The surface that this nanobody covers on the C-type lysozyme inhibitor domain-containing protein from Rhodobacterales is made of β-strands and their adjoining loops. The strands contribute aromatic side chains, mainly tyrosines, while the loops are rich in glycine and acidic residues. All structures and binding effects described here are computed, and experiments would be needed to confirm them.

Target sequence: MRSKDLVLSAGLVLCAGVAMADEMPQMTPAPEVFHYVCDRGVGIDAVYTGTDDAPAAVIYAEGRLISMSQAVSASGARYAEAAGASGYEWWTKGDTATLSYFDANYGESVTLFAFCNVAE

Starting nanobody sequence: ELQLVESGGGLVQAGGSLTVSCAASGFSVRIADLHWSRQAPGKERELVATIWMTGFKYYADTVKGRFTISRDNAKNTLYLQMNSLKPEDTAMYYCARKEFPSDEFDYWGQGTQVTVSG

Here is the predicted structure of the unmutated complex.
């Protein structure tokens, strides 16, 4: 009887030793997909993953999946494809977000889609 | 009309625990970025904990490991569970919602007083 669901059969069986039912095999819940609608009616989908200490995001935008890491912010969250290099940036505040592209050669960001809101 | 109403404050002995609550109306806590802040007399208001729409959380170093921010989407309520309380935790505790697009203006509740004796 192990970390598999060999412990216990149909119905709750209190495993001797601890008062609680022992571990049942658990599937990690699938991450929630957030569907944003931006200006010009453009849709962007986002999945937020990682941990509190290392938040991450994957978005589907501009025909591709874009994998990003978060930098800590006092307001909302900012996700960047590449630290210190050119790449996409996804900045969220509550149910709103903006997609930008940072060009490290010029030190400039260009907004690609603004006013993205969770569609629900 | 957005409203945030804190409750659950009170007097507690050092080492004790207390949960404060913030009932929200006019918006959904599920899709908001929310935080708890506190202000002791004569001090600046300081951020205690944040929960983003995504469910990620942040805690100030002074409370990390002792405090837990959470929300109940069905009750539209934000919580702060405070354990191992210290006299230094004595303050007025406020819940707030971050306001887009700047961060200069948050919606704030009226606050609930937490006093830690001993």

Residues are numbered sequentially along each chain, not by an antibody scheme. In the starting model, the binder's CDR1 meets acidic target residues and the target loop at Gly94, CDR2 lies across target Phe34 and Tyr48, and CDR3 reaches target Ser75 and Lys93. Every substitution is in the binder, and each mutant is compared with the parent, meaning the best design up to that point.

## Arginine in place of Phe56

Phe56 in CDR2 rests against target Tyr48, Thr49, Thr51 and Pro55. With arginine in its place, the mutant is predicted to bind more weakly, and phenylalanine is retained. No reliable pose emerges, so the new contacts are unknown. A flexible, charged side chain is probably a poor replacement for a flat ring on this uncharged patch.

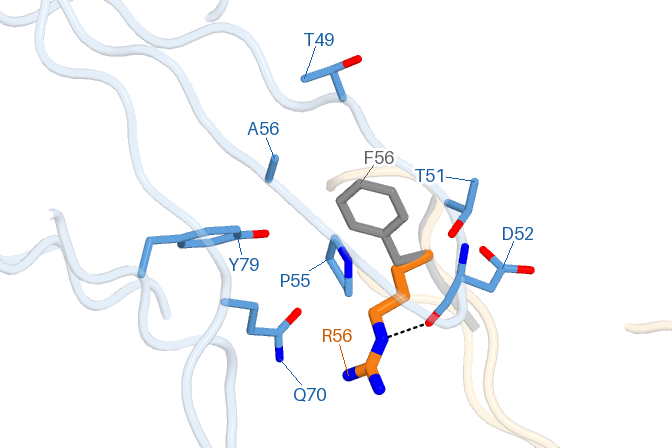
Arginine (orange) in place of Phe56 (gray), with target residues including Thr49, Thr51, Asp52 and Pro55 in blue. In every panel, a dashed line is a polar contact in that particular model; the text counts only contacts that most of the models share.

## Isoleucine in place of Thr54

Thr54, also in CDR2, touches target Tyr48. Isoleucine in its place is predicted to make the nanobody bind far more weakly, and the parent is unchanged. The mutant cannot be placed on the target with confidence. Isoleucine keeps threonine's β-branch, the fork next to the backbone, but is larger and may crowd the target ring.

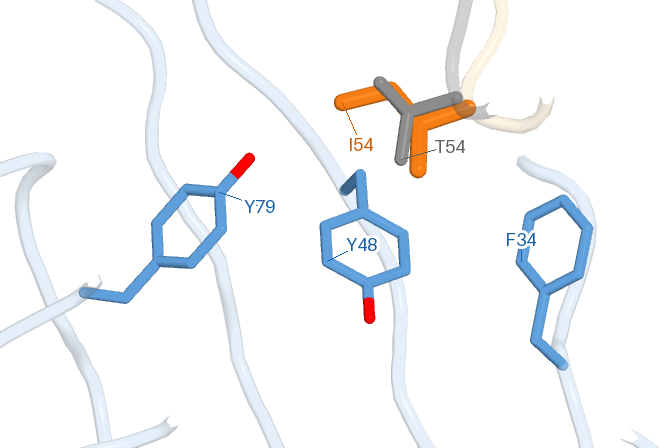
Isoleucine in place of Thr54, with target Phe34, Tyr48 and Tyr79.

## Serine in place of Asp33

Asp33 in CDR1 lies against target Gly94 and forms a hydrogen bond to its backbone. The mutant with serine here is predicted to bind far more weakly, so aspartate stays. Its pose is uncertain, but the shorter, neutral serine plausibly fails to reach the backbone group that the carboxylate engages.

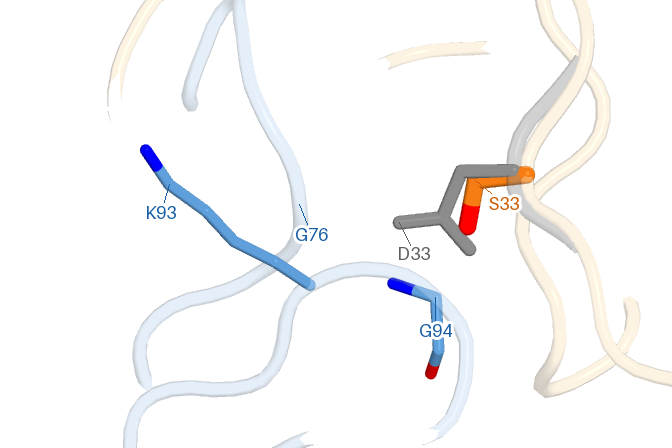
Serine in place of Asp33, laid onto the parent's pose, with target Gly76, Lys93 and Gly94.

## Alanine in place of Thr54

Alanine in place of Thr54 removes the hydroxyl and the branch from the side chain facing target Tyr48. This mutant is predicted to bind more tightly and becomes the parent. Ala54 still touches that tyrosine, while the pose shifts and binder Ile31 gains contact with target Glu120. A methyl group seems sufficient here, and the smaller residue may let the nanobody settle more comfortably.

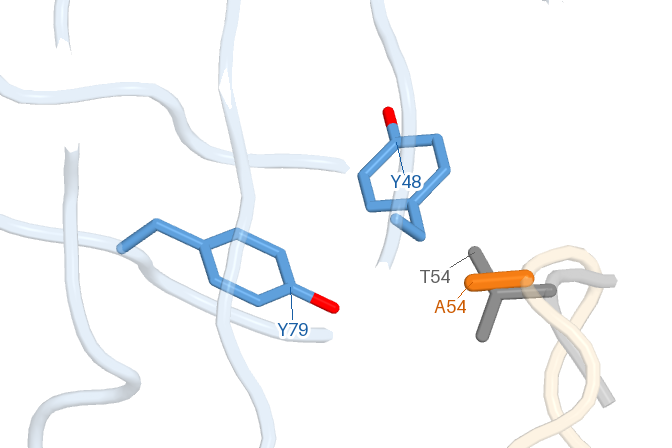
Alanine in place of Thr54, with target Tyr48 and Tyr79.

## Tyrosine in place of Ala54

Tyrosine in place of Ala54 puts a phenol ring where a methyl group meets target Tyr48. The result is predicted to bind more weakly, and alanine is kept. Tyr54 contacts target Phe34, Tyr48, Tyr79 and Thr92, with hydrogen bonds to Tyr79 and Thr92. However, the pose moves, bringing binder Trp52 onto target Gly76 and taking binder Ile31 off target Glu120. The added contacts apparently do not repay the cost of making room for the ring.

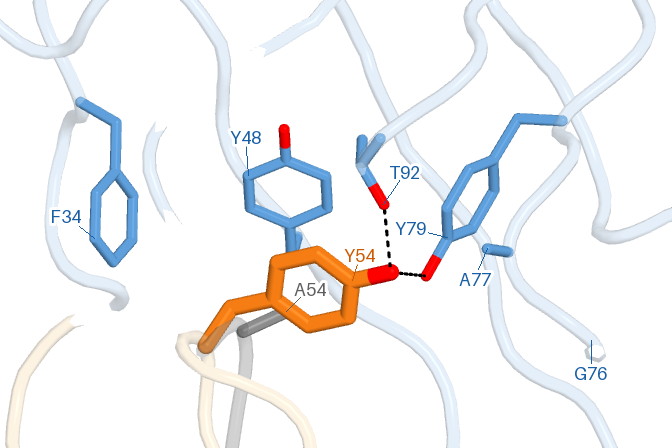
Tyrosine in place of Ala54, with target residues including Phe34, Tyr48, Tyr79 and Thr92.

## Leucine in place of Gly55

Gly55 in CDR2 only grazes target Asp52. With leucine in its place, the nanobody is predicted to bind far more weakly, and the substitution is dropped. Leucine makes the same marginal contact, but the pose shifts and binder Ile31 loses target Glu120. Glycine can adopt backbone angles that are unfavorable for other residues, so the shape of the loop may depend on it.

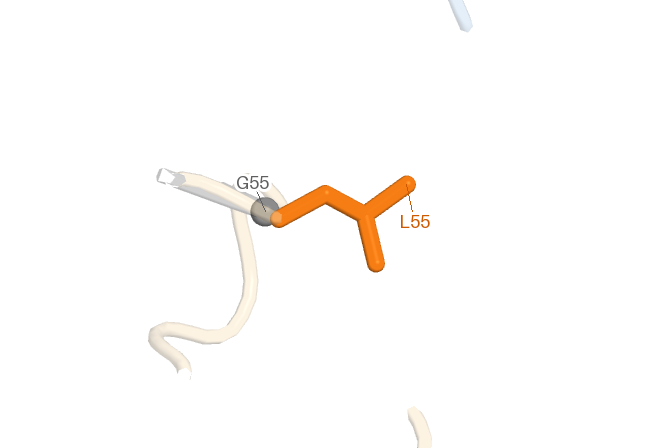
Leucine in place of Gly55, with no target residue near enough to be drawn.

## Valine in place of Met53

In the parent, Met53 of CDR2 lies among target Phe34, Tyr48, Gly94 and Val118. Valine in its place leaves predicted binding about the same, and methionine remains. The shorter side chain keeps target Phe34 and Gly94 but no longer reaches Tyr48 or Val118, which suggests that methionine's extra reach adds little.

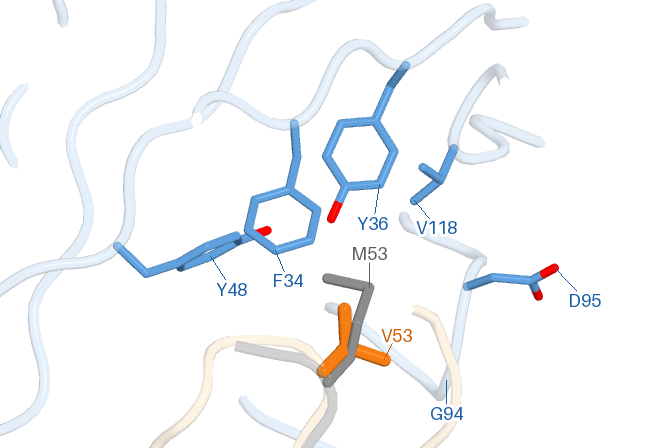
Valine in place of Met53, with target residues including Phe34, Tyr48, Gly94 and Val118.

## Threonine in place of Lys57

Lys57 in CDR2 uses its backbone to form a hydrogen bond with target Asp52. The threonine mutant is predicted to bind about as tightly as the parent and is not carried forward. The backbone bond survives, and the new hydroxyl also bonds to the same aspartate. That gain may be offset by the cost of displacing water, or by the loss of a positive charge near an acidic residue.

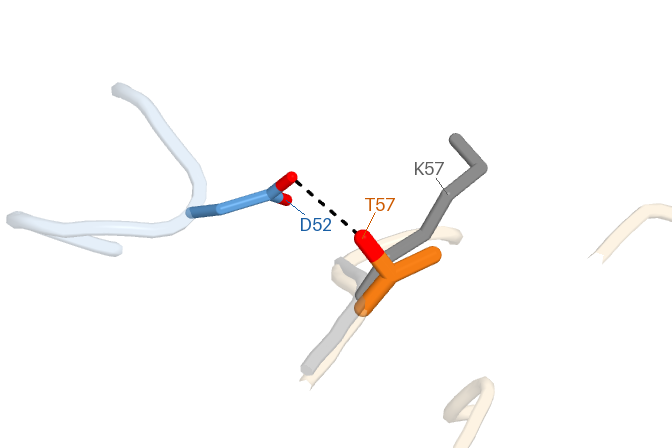
Threonine in place of Lys57, with target Asp52.

## Tryptophan in place of Ala54

Tryptophan in place of Ala54 introduces an indole at the contact with target Tyr48. This mutant is predicted to bind far more weakly, leaving the parent as it is. No dependable model of the complex results. The rigid double ring is probably too large for the space beside the target's aromatic residues.

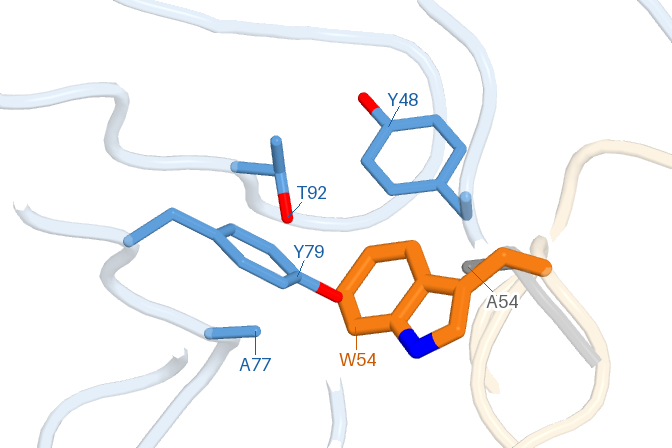
Tryptophan in place of Ala54, with target Tyr48, Ala77, Tyr79 and Thr92.

## Tyrosine in place of Met53

Tyrosine in place of Met53 replaces the flexible chain that touches target Phe34, Tyr48, Gly94 and Val118. The nanobody is then predicted to bind more weakly, so methionine is kept. Tyr53 trades target Tyr48 for Asp95 and retains the other contacts. As the pose shifts, binder Trp52 gains target Gly76, but binder Arg30 loses its salt bridge to target Glu32 and binder Ile31 leaves target Glu120. Accommodating the ring seems to disturb CDR1.

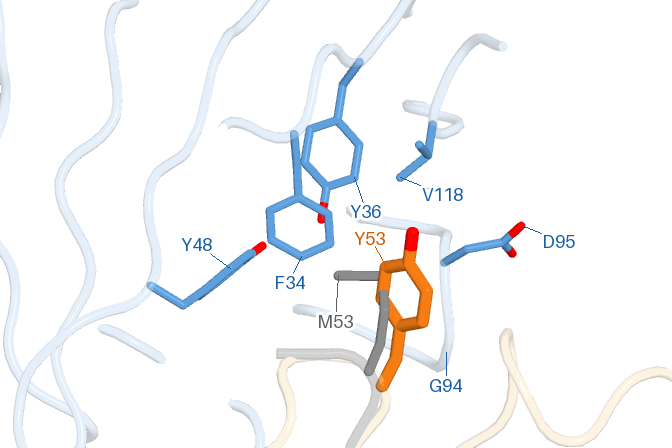
Tyrosine in place of Met53, with target residues including Phe34, Gly94, Asp95 and Val118.

## Alanine in place of Ser28

Ser28 in CDR1 has no persistent contact with the target. With alanine in its place, predicted binding is essentially unchanged, and serine stays. Ala28 is likewise free of lasting contacts, although binder Lys57 now rests against target Asp52. The serine hydroxyl appears to contribute little.

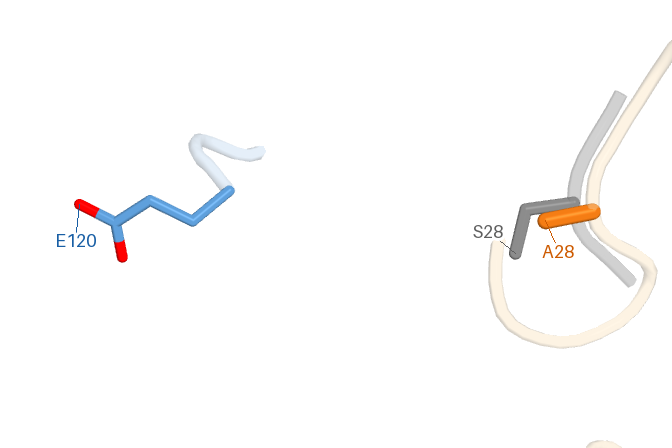
Alanine in place of Ser28, with target Glu120.

## Leucine in place of Trp52

In the parent, Trp52 of CDR2 only brushes target Gly76 and Ala77. Leucine in its place gives a mutant that is predicted to bind more tightly and becomes the new parent. Leu52 has just a glancing contact with target Ala77, so the contacts do not explain the gain. One possibility is that a smaller hydrophobic residue fits more easily beside this stretch of the target.

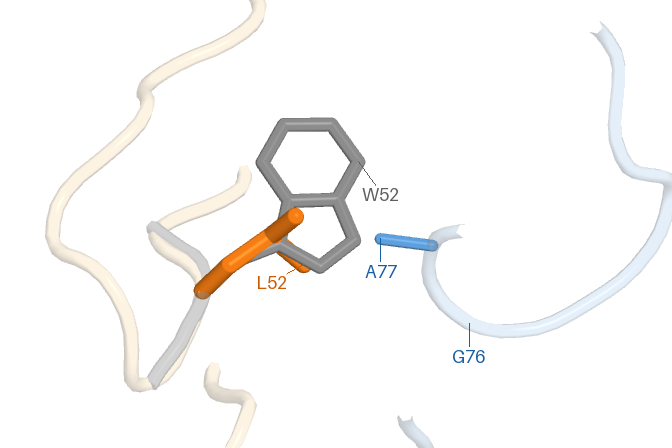
Leucine in place of Trp52, with target Gly76 and Ala77.

## Isoleucine in place of Ala54

With Leu52 now present, isoleucine in place of Ala54 enlarges the side chain touching target Tyr48. The mutant is predicted to bind far more weakly and is set aside. As with the earlier isoleucine mutant, its pose cannot be assigned reliably. The same result in two backgrounds suggests a local problem with a bulky, β-branched residue.

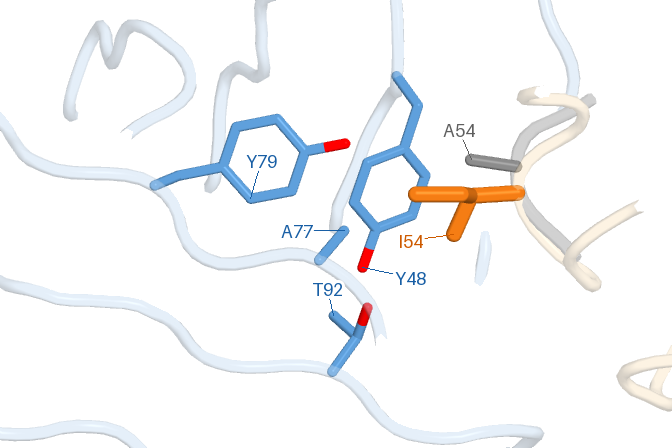
Isoleucine in place of Ala54, with target Tyr48, Ala77, Tyr79 and Thr92.

## Tyrosine in place of Ala54, with Leu52

Tyrosine again takes the place of Ala54 against target Tyr48, this time in the parent carrying Leu52. It is predicted to make the nanobody bind more weakly, and alanine remains. The ring contacts target Phe34, Tyr48, Tyr79 and Thr92 and forms the same hydrogen bonds as before. Elsewhere, binder Ile31, Met53 and Phe56 lose target Glu120, Val118 and Thr51, respectively. The hydrogen bonds may explain why tyrosine costs less than isoleucine or tryptophan, but they seem not to offset these losses.

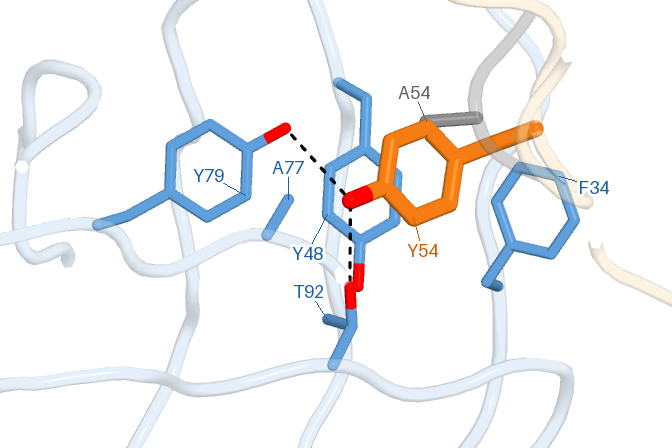
Tyrosine in place of Ala54, with target Phe34, Tyr48, Ala77, Tyr79 and Thr92.

## Threonine in place of Phe100

Phe100 in CDR3 sits against target Gly76 and Lys93. With threonine in its place, the mutant is predicted to bind more tightly and takes over as the parent. Thr100 keeps the lysine contact and gives up the glycine, so no new interaction accounts for the improvement. A small polar residue may suit the surroundings of a charged lysine better than a bulky phenyl ring does.

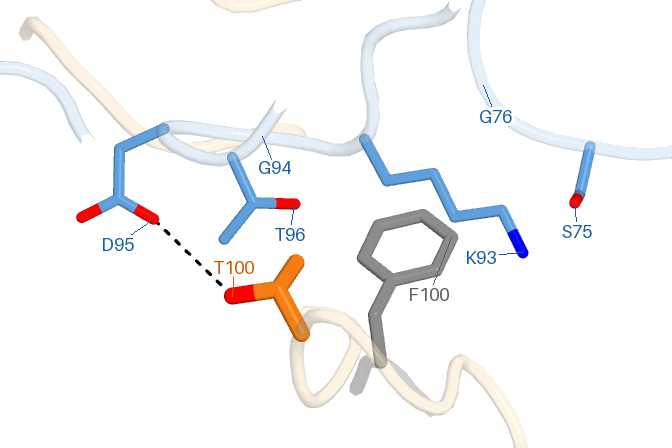
Threonine in place of Phe100, with target residues including Ser75, Gly76, Lys93 and Thr96.

## Valine in place of Ala54

Valine in place of Ala54 adds two methyl groups at the contact with target Tyr48. This mutant is predicted to bind more weakly and is not kept. Val54 touches target Phe34 as well as Tyr48, but the salt bridge between binder Arg30 and target Glu32 is lost. Even modest branched bulk here seems to be paid for elsewhere in the interface.

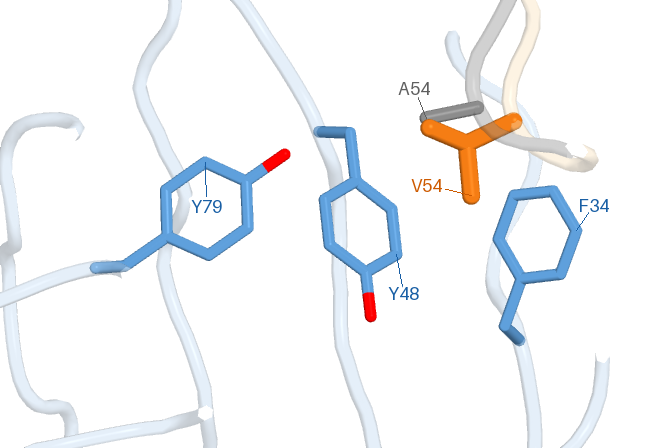
Valine in place of Ala54, with target Phe34, Tyr48 and Tyr79.

## Tyrosine in place of Arg30

Arg30 in CDR1 forms a salt bridge with target Glu32. Tyrosine in its place yields a nanobody predicted to bind more weakly, so arginine is retained. Tyr30 finds no stable partner on the target, and neighboring binder Ile31 loses contact with target Asp95. This acidic region probably favors a long, positively charged side chain, which may also help hold the rest of CDR1 in position.

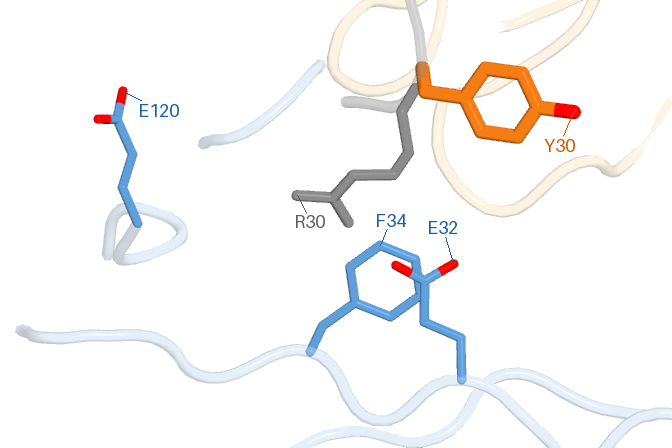
Tyrosine in place of Arg30, with target Glu32, Phe34 and Glu120.

## The resulting design

The best design of the series has leucine in place of Trp52, alanine in place of Thr54 and threonine in place of Phe100. It is predicted to bind far more tightly than the starting nanobody, and its interface is modelled with moderate confidence.

Final nanobody sequence: ELQLVESGGGLVQAGGSLTVSCAASGFSVRIADLHWSRQAPGKERELVATILMAGFKYYADTVKGRFTISRDNAKNTLYLQMNSLKPEDTAMYYCARKETPSDEFDYWGQGTQVTVSG

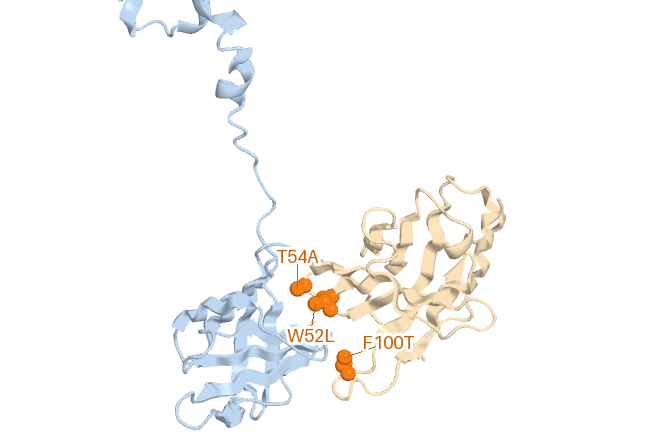
The whole final complex, with the target in pale blue, the binder in pale orange and the side chains that differ from the start as orange spheres.

## What the predictions favor

In CDR1, the predictions favor specific polar interactions. Binder Arg30 supplies a positive charge for target Glu32, and binder Asp33 supplies a carboxylate for the backbone of target Gly94. Between them, binder Ile31 touches target Asp95 and Glu120 and shares a backbone hydrogen bond with Asp95.

In CDR2, they favor a close, mostly nonpolar fit to the target's aromatic strands. This means a ring at binder position 56 against target Tyr48 and Pro55, glycine at binder position 55, and alanine at 54, where every larger residue tried fares worse. Methionine or valine serves at binder position 53 beside target Phe34, and leucine is preferred to tryptophan at 52. Binder position 57 bonds to target Asp52 through its backbone and accepts lysine or threonine.

In CDR3, threonine is favored over phenylalanine at position 100, next to target Lys93. The final model also has binder Pro101 against target Thr96, and hydrogen bonds from binder Asp103 and Tyr58 (in CDR2) to target Ser75 and Gln70, respectively, although no mutant tests them.

The predictions argue against adding bulk at binder positions 53 to 55, putting arginine at 56, or removing the charged groups at 30 and 33. Every retained substitution makes a side chain smaller, and on this surface a residue that gains contacts of its own can still weaken predicted binding when contacts elsewhere are lost.